The binder covers an exposed β-strand near the N terminus of a thioesterase family protein from Stappiaceae, together with a neighbouring strand, nearby loops and the start of a short helix. All structures and binding outcomes described here come from computation, and none has been measured.

Target sequence: MSIAVSRQAFNVLPDWVDYNGHMGDFAYGIAFSRSVTALMEEIGLDESYRTENEATLYTLEMRIGYQRECHEGDTFTVGTRVLAVDVKRMHLYQEMLDESGERLAWCEQVLLHVARKSGQPKAAPFPPIVAARLEGLQRAQRDQPYPDWLNRRTGIG

Starting nanobody: QVQLVETGGGLVQAGGSLRLSCAASGRNSRNLIMAWFRQAPGTEREFVALIFVNGFSKYADSVKGRFVISRDNDKNMAYLQMNSLKSEDTAIYYCGANYEISWDGTSPQKAYKYWGQGTQVTVSS

Structure prediction before any mutation:
């Protein structure tokens, strides 16, 4: 079973639609953000870690491209790729796909690991096991095409 | 508070059929993605099938073609029709649910927040 792409599945919830029943732009963002939370659980930045270390991820940049609408009750998945990782940051690319595999939207995020030090939140290195898992995810997707429409200045390094 | 209650387990001969039911109740329970897992002695819970609110479903390879998951959103029920049962289908079957789930996590049962107490299915030769 491959773990090259973290995946999260959703129903389009009643609270996510406008008066026409179309999923609102804010709800795409909710789904992408919740998919980052799912990735965090997979790599060891779970609730226990965050509470014990007063740590989290700060979103530094987020870009969303909206391509197709969807409706209340529809299903979709979000796949998250780790494009790059350094000592304290990660660069993610996400695709939202319907049940036939057609892309509904995409998202690009840069996130910073932050932990409390001396009573103040500061950028901090990922724990070794988290870093290793992120590097593994990055390597597993390395041969997949980089989408041409992404802003290459969004990212790290 | 979401609650899940399974019914329909029992003893059945190999080749036979059985239908399991899972009743969901609680706030926003009609918006749940619902799933069946099973657990034989000495193993971890194994994914069997899931169904989304719109009826789209997915199956484990071991049951594909023999089991059918369905739901009735008016009654807030999920069903697992198990046909052509084999001795290796013997297990405790659990209904699991969440508003969102991981597709390919290393511990798929962790994607589900709400669980029933399970119902025993025993397939005799």
């Amino acid at each position: 079973m491959s773990i090259a792409v973290s995946r999260q599945a959703f129903n389009v919830l009643p609270d996510w639609v406008d008066y026409n029943g179309h999923m609102g732009d804010f709800a795409y963002g909710i789904a992408f953000s919740r998919s980052v939370t799912a990735l965090m659980e997979e790599i060891g930045l779970d609730e226990s870690y965050r509470t014990e270390n007063e740590a989290t991820l700060y979103t530094l940049e987020m870009r969303i491209g909206y391509q197709r609408e969807c409706h209340e009750g529809d299903t979709f998945t979000v796949g998250t790729r780790v494009l790059a990782v350094d000592v304290k940051r990660m660069h993610l690319y996400q695709e939202m796909l319907d049940e036939s595999g057609e892309r509904l939207a995409w998202c690009e995020q840069v996130l910073l690991h932050v932990a409390r030090k001396s009573g103040q939140p500061k950028a901090a290195p990922f724990p070794p096991i988290v870093a290793a898992r992120l590097e593994g995810l990055q390597r597993a997707q390395r041969d997949q095409p980089y989408p041409d429409w992404l802003n290459r200045r969004t990212g790290i390094g | 508070q979401v609650q899940l209650v399974e019914t329909g387990g029992g003893l059945v001969q190999a080749g036979g059929s059985l239908r399991l039911s899972c009743a969901a109740s609680g706030r926003n329970s009609r918006n749940l993605i619902m799933a069946w897992f099973r657990q034989a002695p000495g193993t971890e819970r194994e994914f069997v099938a899931l169904i989304f609110v719109n009826g789209f479903s997915k199956y484990a390879d071991s049951v594909k073609g023999r089991f059918v998951i369905s739901r009735d959103n008016d009654k807030n029920m999920a069903y697992l029709q198990m046909n052509s049962l084999k001795s290796e289908d013997t297990a405790i079957y659990y209904c699991g649910a969440n508003y969102e789930i991981s597709w390919d996590g290393t511990s798929p049962q962790k994607a589900y927040k709400y669980w029933g107490q399970g119902t025993q299915v025993t397939v005799s030769s």

Residues are numbered sequentially along each chain, not by an antibody scheme, and substitutions always refer to the binder. Initially, CDR1 lies by target Asn11, Leu13 and Pro14, while CDR2 covers target Ala9 to Asn11, Thr75 and Glu99. CDR3 pairs its backbone with target Arg7 and Ala9. Each mutant is built from the running best and compared with it.

## Mutant 1: L32Y/I101D/T106D

Binder Leu32 grazes target Asn11, Ile101 hydrogen-bonds through its backbone to target Gln8 and Ala9, and Thr106 has no lasting contact. The modelled interaction gets weaker, and no reliable pose emerges. Aspartate suits β-structure poorly and may disturb the pairing at 101, although the three effects cannot be separated.

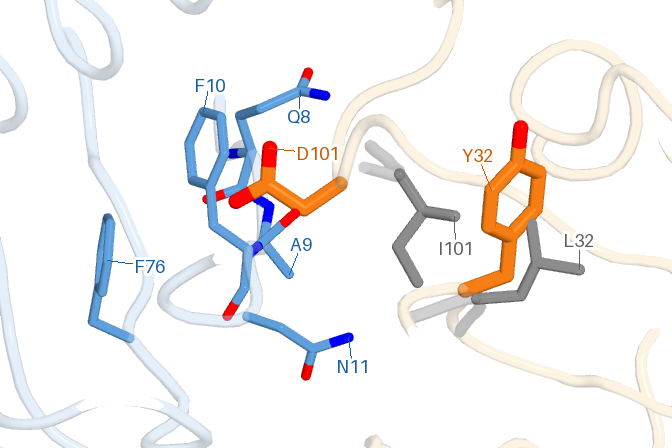
I101D and L32Y are overlaid on the earlier pose near target Gln8 to Asn11, with old side chains gray, new ones orange and target residues blue. In every panel, a dashed line is a polar contact in that particular model; the text counts only contacts that most of the models share.

## Mutant 2: I33E/N54T/W103D

Binder Ile33 brushes target Ala9 to Asn11, and Asn54 hydrogen-bonds to target Glu99. Trp103 pairs backbones with target Arg7 and rests against Arg7, Ala9 and Thr77. This mutant underperforms in silico and cannot be placed with confidence. Replacing two hydrophobic side chains with carboxylates plausibly sacrifices packing and adds a desolvation cost.

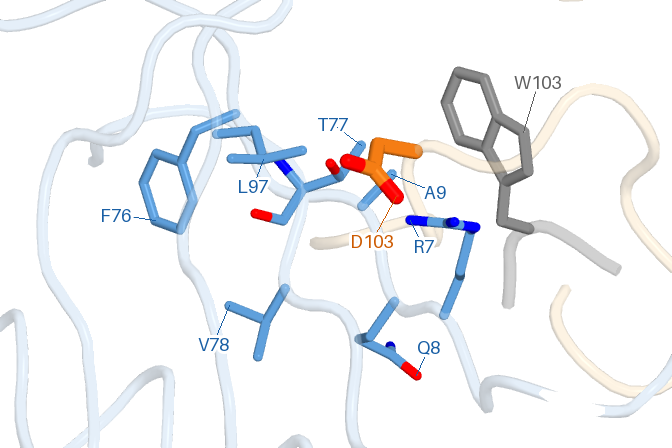
W103D is overlaid on the earlier pose beside target Arg7, Ala9 and Thr77.

## Mutant 3: F52V/S102E/D104N

Binder Phe52 lies across target Ala9, Phe10, Asn11 and Thr75. Ser102 makes only glancing contact with target Arg7, Gln8 and Glu42, as does Asp104 with target Ile3. The result is a poorer predicted binder whose placement is uncertain. Valine may be too small to replace the ring, and the new glutamate could repel target Glu42.

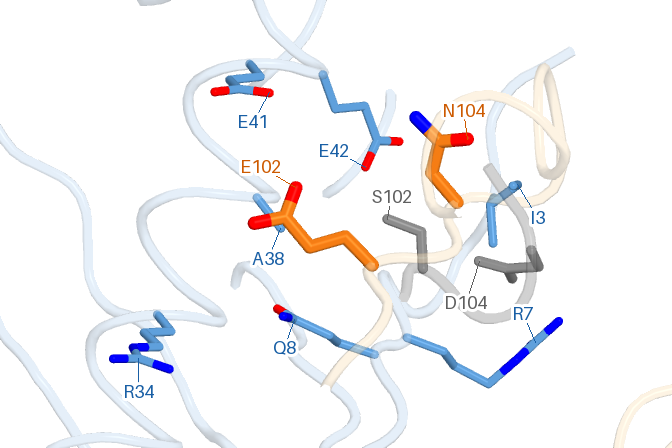
S102E and D104N are shown with target Ile3, Arg7, Gln8 and Glu42.

## Mutant 4: N31A/N54S/E100Q

Binder Asn31 touches target Leu13 and Pro14 and hydrogen-bonds through its backbone to Asn11. Asn54 bonds to target Glu99, while Glu100 contacts target Gln8 and Phe10 and forms a salt bridge with Arg34. The modelled interaction gets much stronger, and this mutant becomes the running best.

Ala31 retains the Asn11 bond and Leu13 contact. Ser54 bonds to both target Thr75 and Glu99, and Gln100 trades the salt bridge for a hydrogen bond to target Gln8. Elsewhere, binder Arg27 gains a salt bridge with target Asp15 and Asn28 settles against target Leu13 and Pro14, while Val53 loses a backbone bond and Phe56 leaves target Glu99. Smaller residues at 31 and 54 may let the loops seat better, but no substitution can be credited alone.

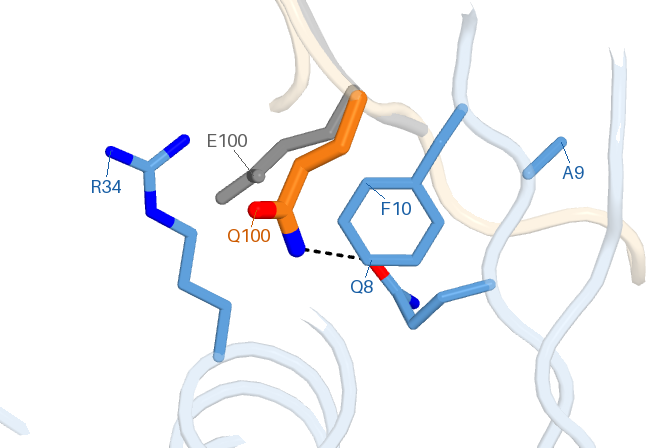
E100Q is shown with target Gln8, Ala9, Phe10 and Arg34.

## Mutant 5: L32A/F52Q

Binder Leu32 skims target Asn11, and Phe52 now rests on target Ala9 and Thr75. The pair is predicted to destabilize the complex severely, leaving no dependable pose. Glutamine probably covers these methyl-bearing target residues less well than a flat, nonpolar ring does.

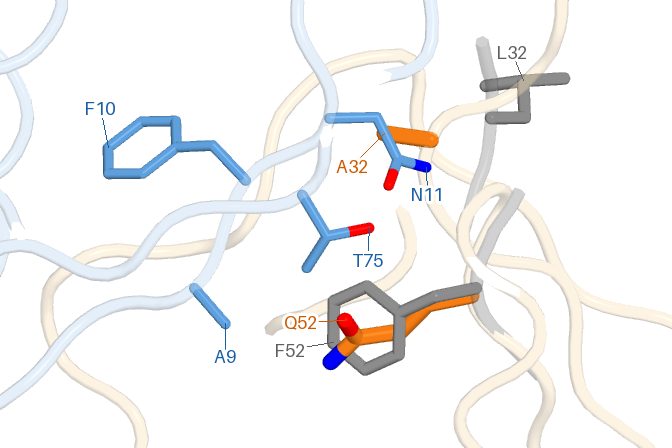
F52Q and L32A are overlaid on the earlier pose near target Ala9, Asn11 and Thr75.

## Mutant 6: R27K/F52N

Binder Arg27 forms the salt bridge with target Asp15, and Phe52 covers target Ala9 and Thr75. This mutant underperforms badly in silico, with its binding mode unresolved. Lysine preserves the charge, so the small, polar Asn52 is the likelier cause, though arginine's geometry may also matter.

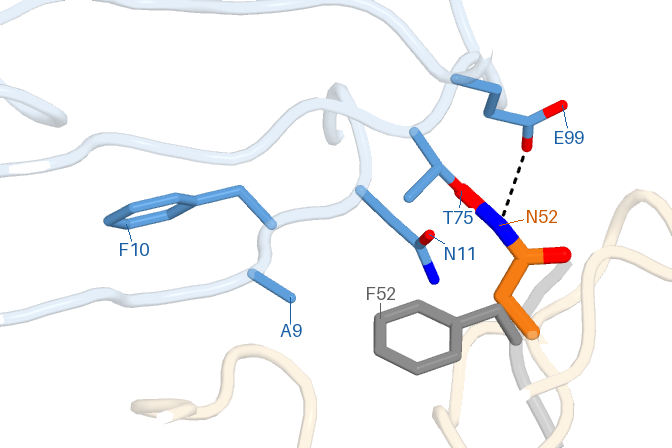
F52N is shown with target Ala9, Asn11, Thr75 and Glu99.

## Mutant 7: I33L/I101V

Binder Ile33 lightly touches target Ala9 to Asn11, and Ile101 pairs backbones with target Ala9. The mutant is a far poorer predicted binder and lacks a trustworthy pose. The contacts do not explain so large an effect from conservative substitutions; the isoleucines may help shape the binder's loops.

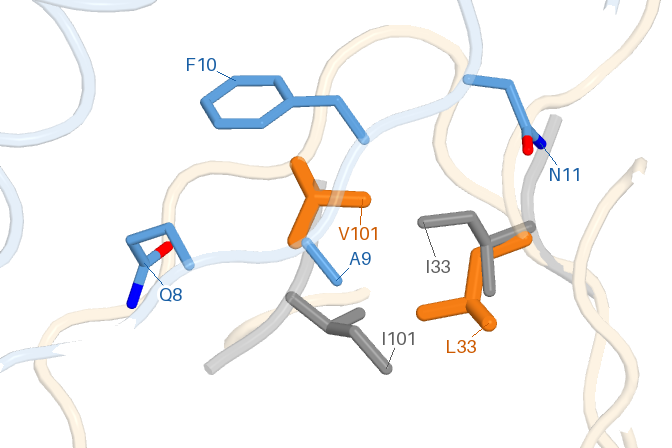
I101V and I33L are overlaid on the earlier pose beside target Gln8 to Asn11.

## Mutant 8: N28A/S54N

Binder Asn28 sits against target Leu13, Pro14 and Asp15, hydrogen-bonding to both the backbone and side chain of Asp15. Ser54 bonds to target Thr75 and Glu99. The modelled interaction gets much weaker, and no convincing placement is found. Alanine cannot reproduce the amide's hydrogen bonds, and asparagine may fit less neatly than serine at 54.

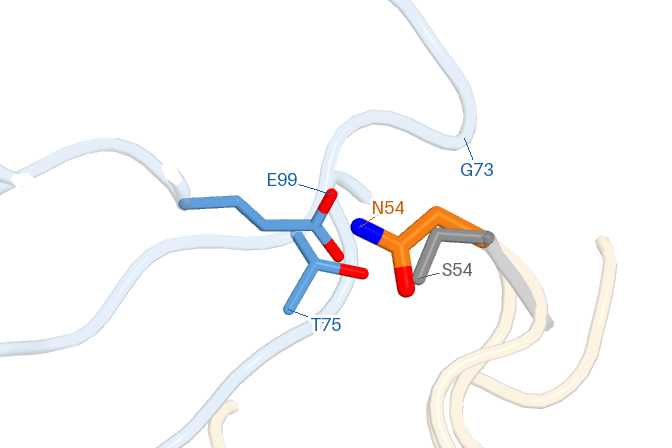
S54N is overlaid on the earlier pose near target Gly73, Thr75 and Glu99.

## Mutant 9: R30N/V53N

Binder Arg30 lies on target Pro14 and forms a salt bridge with Glu72, while Val53 contacts target Asn11 and Gly73. These substitutions are predicted to destabilize the complex greatly. Asn30 scarcely reaches either former partner, and Asn53 keeps only Asn11. Binder Asn28 also loses its packing on target Leu13 and Asp15 and its bond to the Asp15 backbone, suggesting that CDR1 loosens more widely.

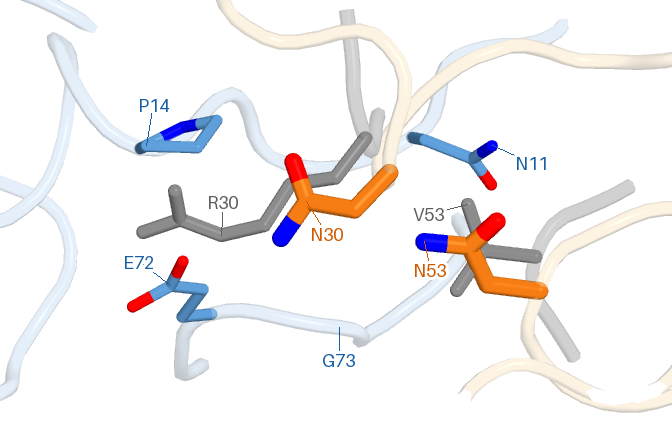
V53N and R30N are shown with target Asn11, Pro14, Glu72 and Gly73.

## Mutant 10: V53A/Q100E/W103L

Binder Val53 touches target Asn11 and Gly73, and Gln100 bonds to target Gln8 while contacting Phe10 and Arg34. Trp103 pairs with target Arg7 and covers Ala9 and Thr77. The modelled interaction is essentially unchanged, and the running best stands.

Ala53 keeps both contacts, and Leu103 keeps the backbone pairing but loses Thr77. Glu100 exchanges the Gln8 bond for the Arg34 salt bridge, while binder Ser102 gains bonds to target Gln8 and Asp104 meets target Ile3. Smaller nonpolar residues seem tolerable at 53 and 103, although gains may be masking losses.

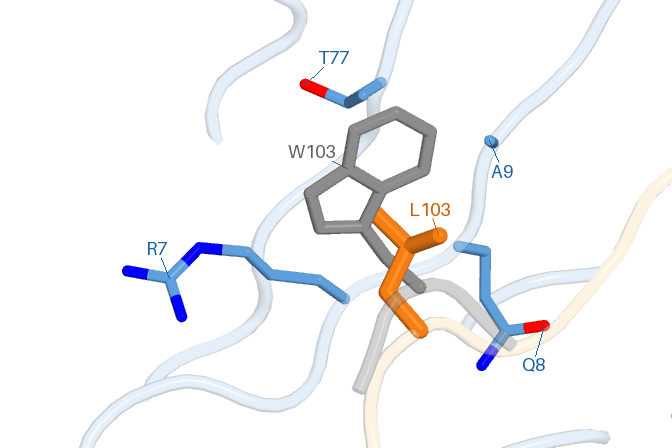
W103L is shown with target Arg7, Gln8, Ala9 and Thr77.

## Mutant 11: F52H/S54T

Binder Phe52 and Ser54 both meet target Thr75, with the former also on Ala9 and the latter bonded to Glu99. Predicted binding is far poorer, and the complex has no well-defined arrangement. Histidine is aromatic but smaller and more polar than phenylalanine, and threonine's extra methyl could crowd the site. Either might be responsible.

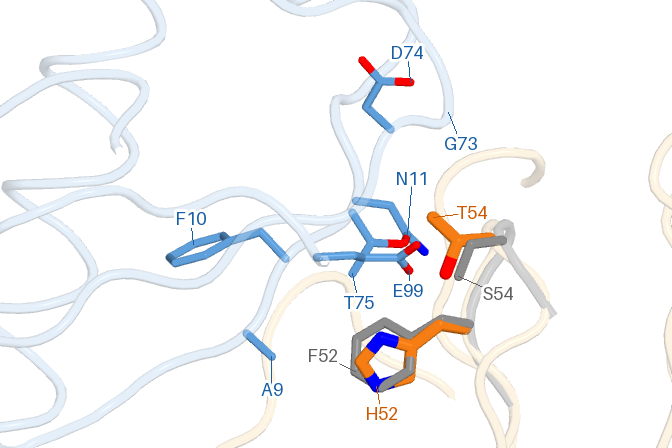
F52H and S54T are overlaid on the earlier pose near target Ala9, Thr75 and Glu99.

## Mutant 12: S54N/Y99M

Binder Ser54 bonds to target Thr75 and Glu99, and binder Tyr99 leans on target Leu13. The mutant underperforms in silico. Asn54 keeps only the Glu99 bond, and Met99 leaves Leu13 to graze target Ala9 to Asn11. New packing of binder Ile33 on target Phe10 apparently fails to compensate. Because a pose survives with Asn54 here, N28A probably contributed to its loss in mutant 8.

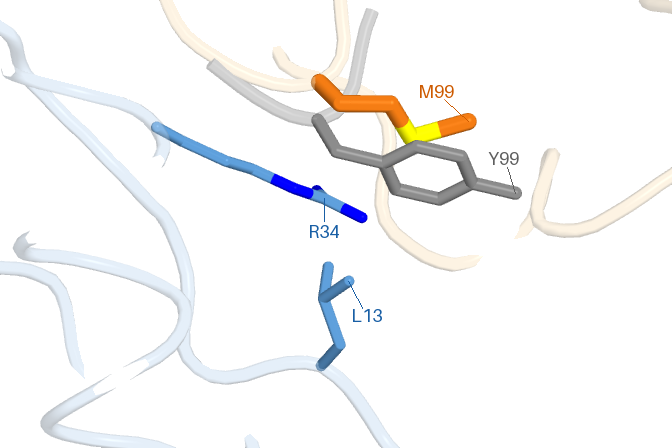
Y99M is shown with target Leu13 and Arg34.

## Mutant 13: Y99L/I101L

Binder Tyr99 contacts target Leu13, and Ile101 pairs with the backbone of target Ala9. The modelled interaction gets far weaker. The pose shifts, leaving Leu99 faintly touching target Arg7 and Leu101 without a stable partner, while binder Asn28 loses much of its hold on target Leu13 to Asp15. Together with mutant 7, this suggests that position 101 may depend on isoleucine's particular shape.

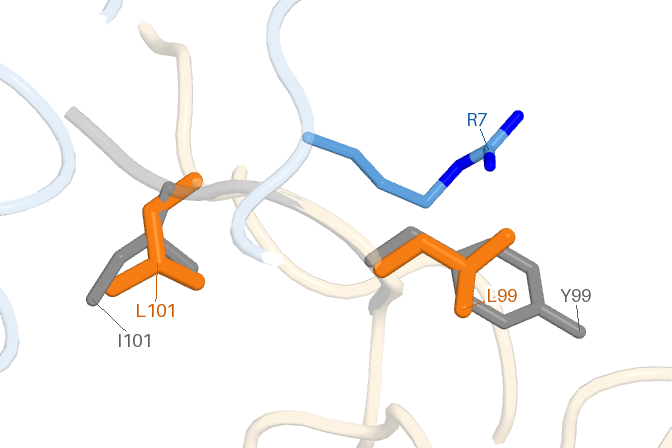
Y99L and I101L are shown near target Arg7, with the old binder overlaid on the mutant's pose.

## Mutant 14: Y99S/S102K

Binder Tyr99 rests on target Leu13, and Ser102 only brushes target Arg7 and Gln8. The pair is predicted to stabilize the complex and is carried forward into the running best.

Ser99 keeps the Leu13 contact and adds a hydrogen bond to target Arg34, while Lys102 remains peripheral. Binder Ala31 gains target Pro14, and the backbone bond to target Asn11 passes from Ala31 to Val53. The new hydrogen bond may help, as may positive charge near target Glu42, though no salt bridge appears there.

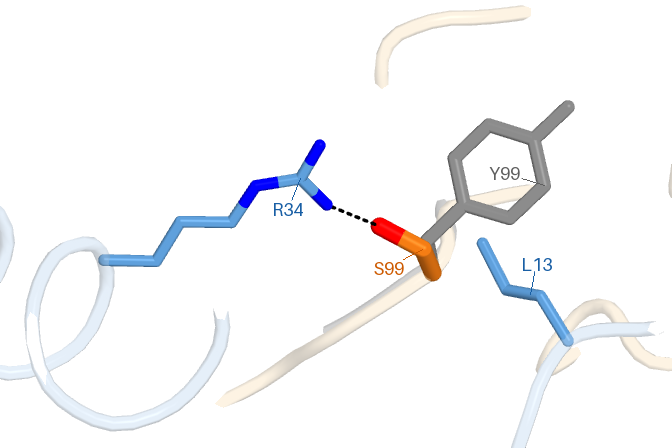
Y99S is shown with target Leu13 and Arg34.

## Mutant 15: S99Y/Q100T

Binder Ser99 touches target Leu13 and bonds to Arg34; Gln100 bonds to target Gln8 and contacts Phe10 and Arg34. This mutant outperforms the running best in silico and replaces it.

Tyr99 keeps Leu13 but gives up the Arg34 bond. Thr100 retains Gln8 and Phe10 and adds a hydrogen bond to the backbone of target Ala9. The Asn11 bond returns to binder Ala31, which, like Arg30, loses its packing on target Pro14. Threonine's short, strand-favoring side chain probably suits this strand edge. With tyrosine restored, the net advance over mutant 4 comes from Q100T and S102K together.

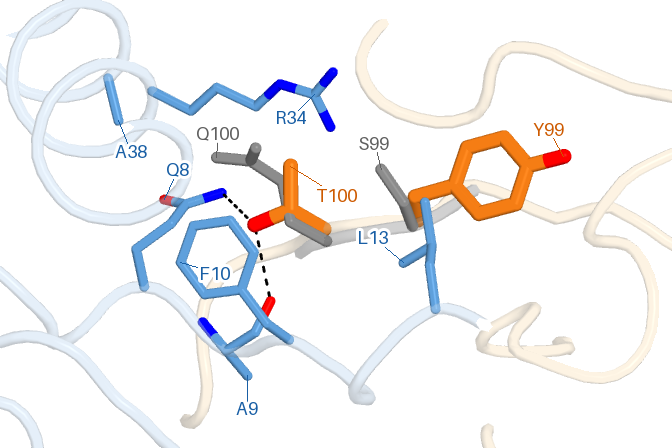
Q100T and S99Y are shown with target Gln8, Ala9, Phe10, Leu13 and Arg34.

## Mutant 16: R30P/Y99N/D104V

Binder Arg30 now only skims target Glu72, Tyr99 contacts target Leu13, and Asp104 hydrogen-bonds to target Ser6. The mutant is a much poorer predicted binder. It adopts a different pose, in which Pro30 and Val104 have no persistent contacts and Asn99 grazes target Arg7. Proline may distort CDR1, and valine cannot make a side-chain hydrogen bond.

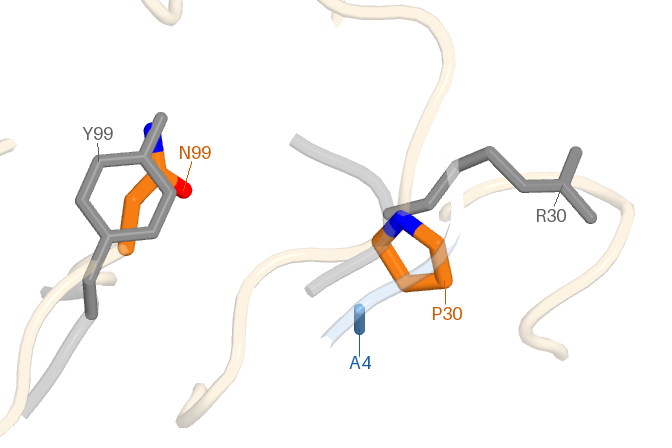
Y99N and R30P are shown with target Ala4, with the old binder overlaid on the mutant's pose.

## The resulting design

Mutant 15 is the overall best, a far better predicted binder than the starting nanobody, with a confidently modelled interface. It carries N31A/N54S/E100T/S102K, and its Lys102 rests on target Ser6 and forms a salt bridge with target Glu42.

Final sequence: QVQLVETGGGLVQAGGSLRLSCAASGRNSRALIMAWFRQAPGTEREFVALIFVSGFSKYADSVKGRFVISRDNDKNMAYLQMNSLKSEDTAIYYCGANYTIKWDGTSPQKAYKYWGQGTQVTVSS

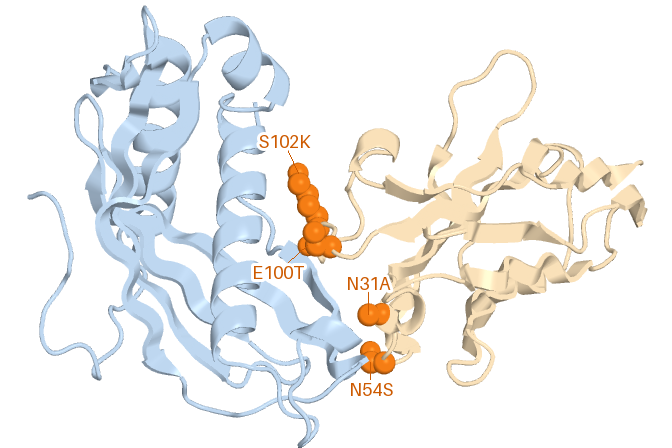
The final complex is shown with the target pale blue, the binder pale orange and side chains that differ from the start as orange spheres.

## What the target wants

The predictions favor a binder whose CDR3 runs along the target's exposed strand, with Ile101 and Trp103 pairing backbones with target Ala9 and Arg7. Around these, they favor a small hydroxyl-bearing Thr100 for target Gln8 and Ala9, a positive Lys102 toward target Glu42, and a polar Asp104 for target Ser6. Tyrosine or serine at binder position 99 maintains contact with target Leu13.

In CDR2, the preferred residues are Phe52 over target Ala9 and Thr75, a compact nonpolar side chain at 53, and Ser54 bridging target Thr75 and Glu99. In CDR1, Arg27 and Asn28 engage target Asp15 by charge and hydrogen bonding, while the small Ala31 sits against target Asn11 and Leu13.

The predictions argue against replacing binder Phe52 or Ile101, even conservatively, and against removing Asn28 or Arg30. They also disfavor acidic residues at 101 to 103 and threonine or asparagine at 54. Since every mutant combines substitutions, these preferences remain inferences, best supported where several mutants agree.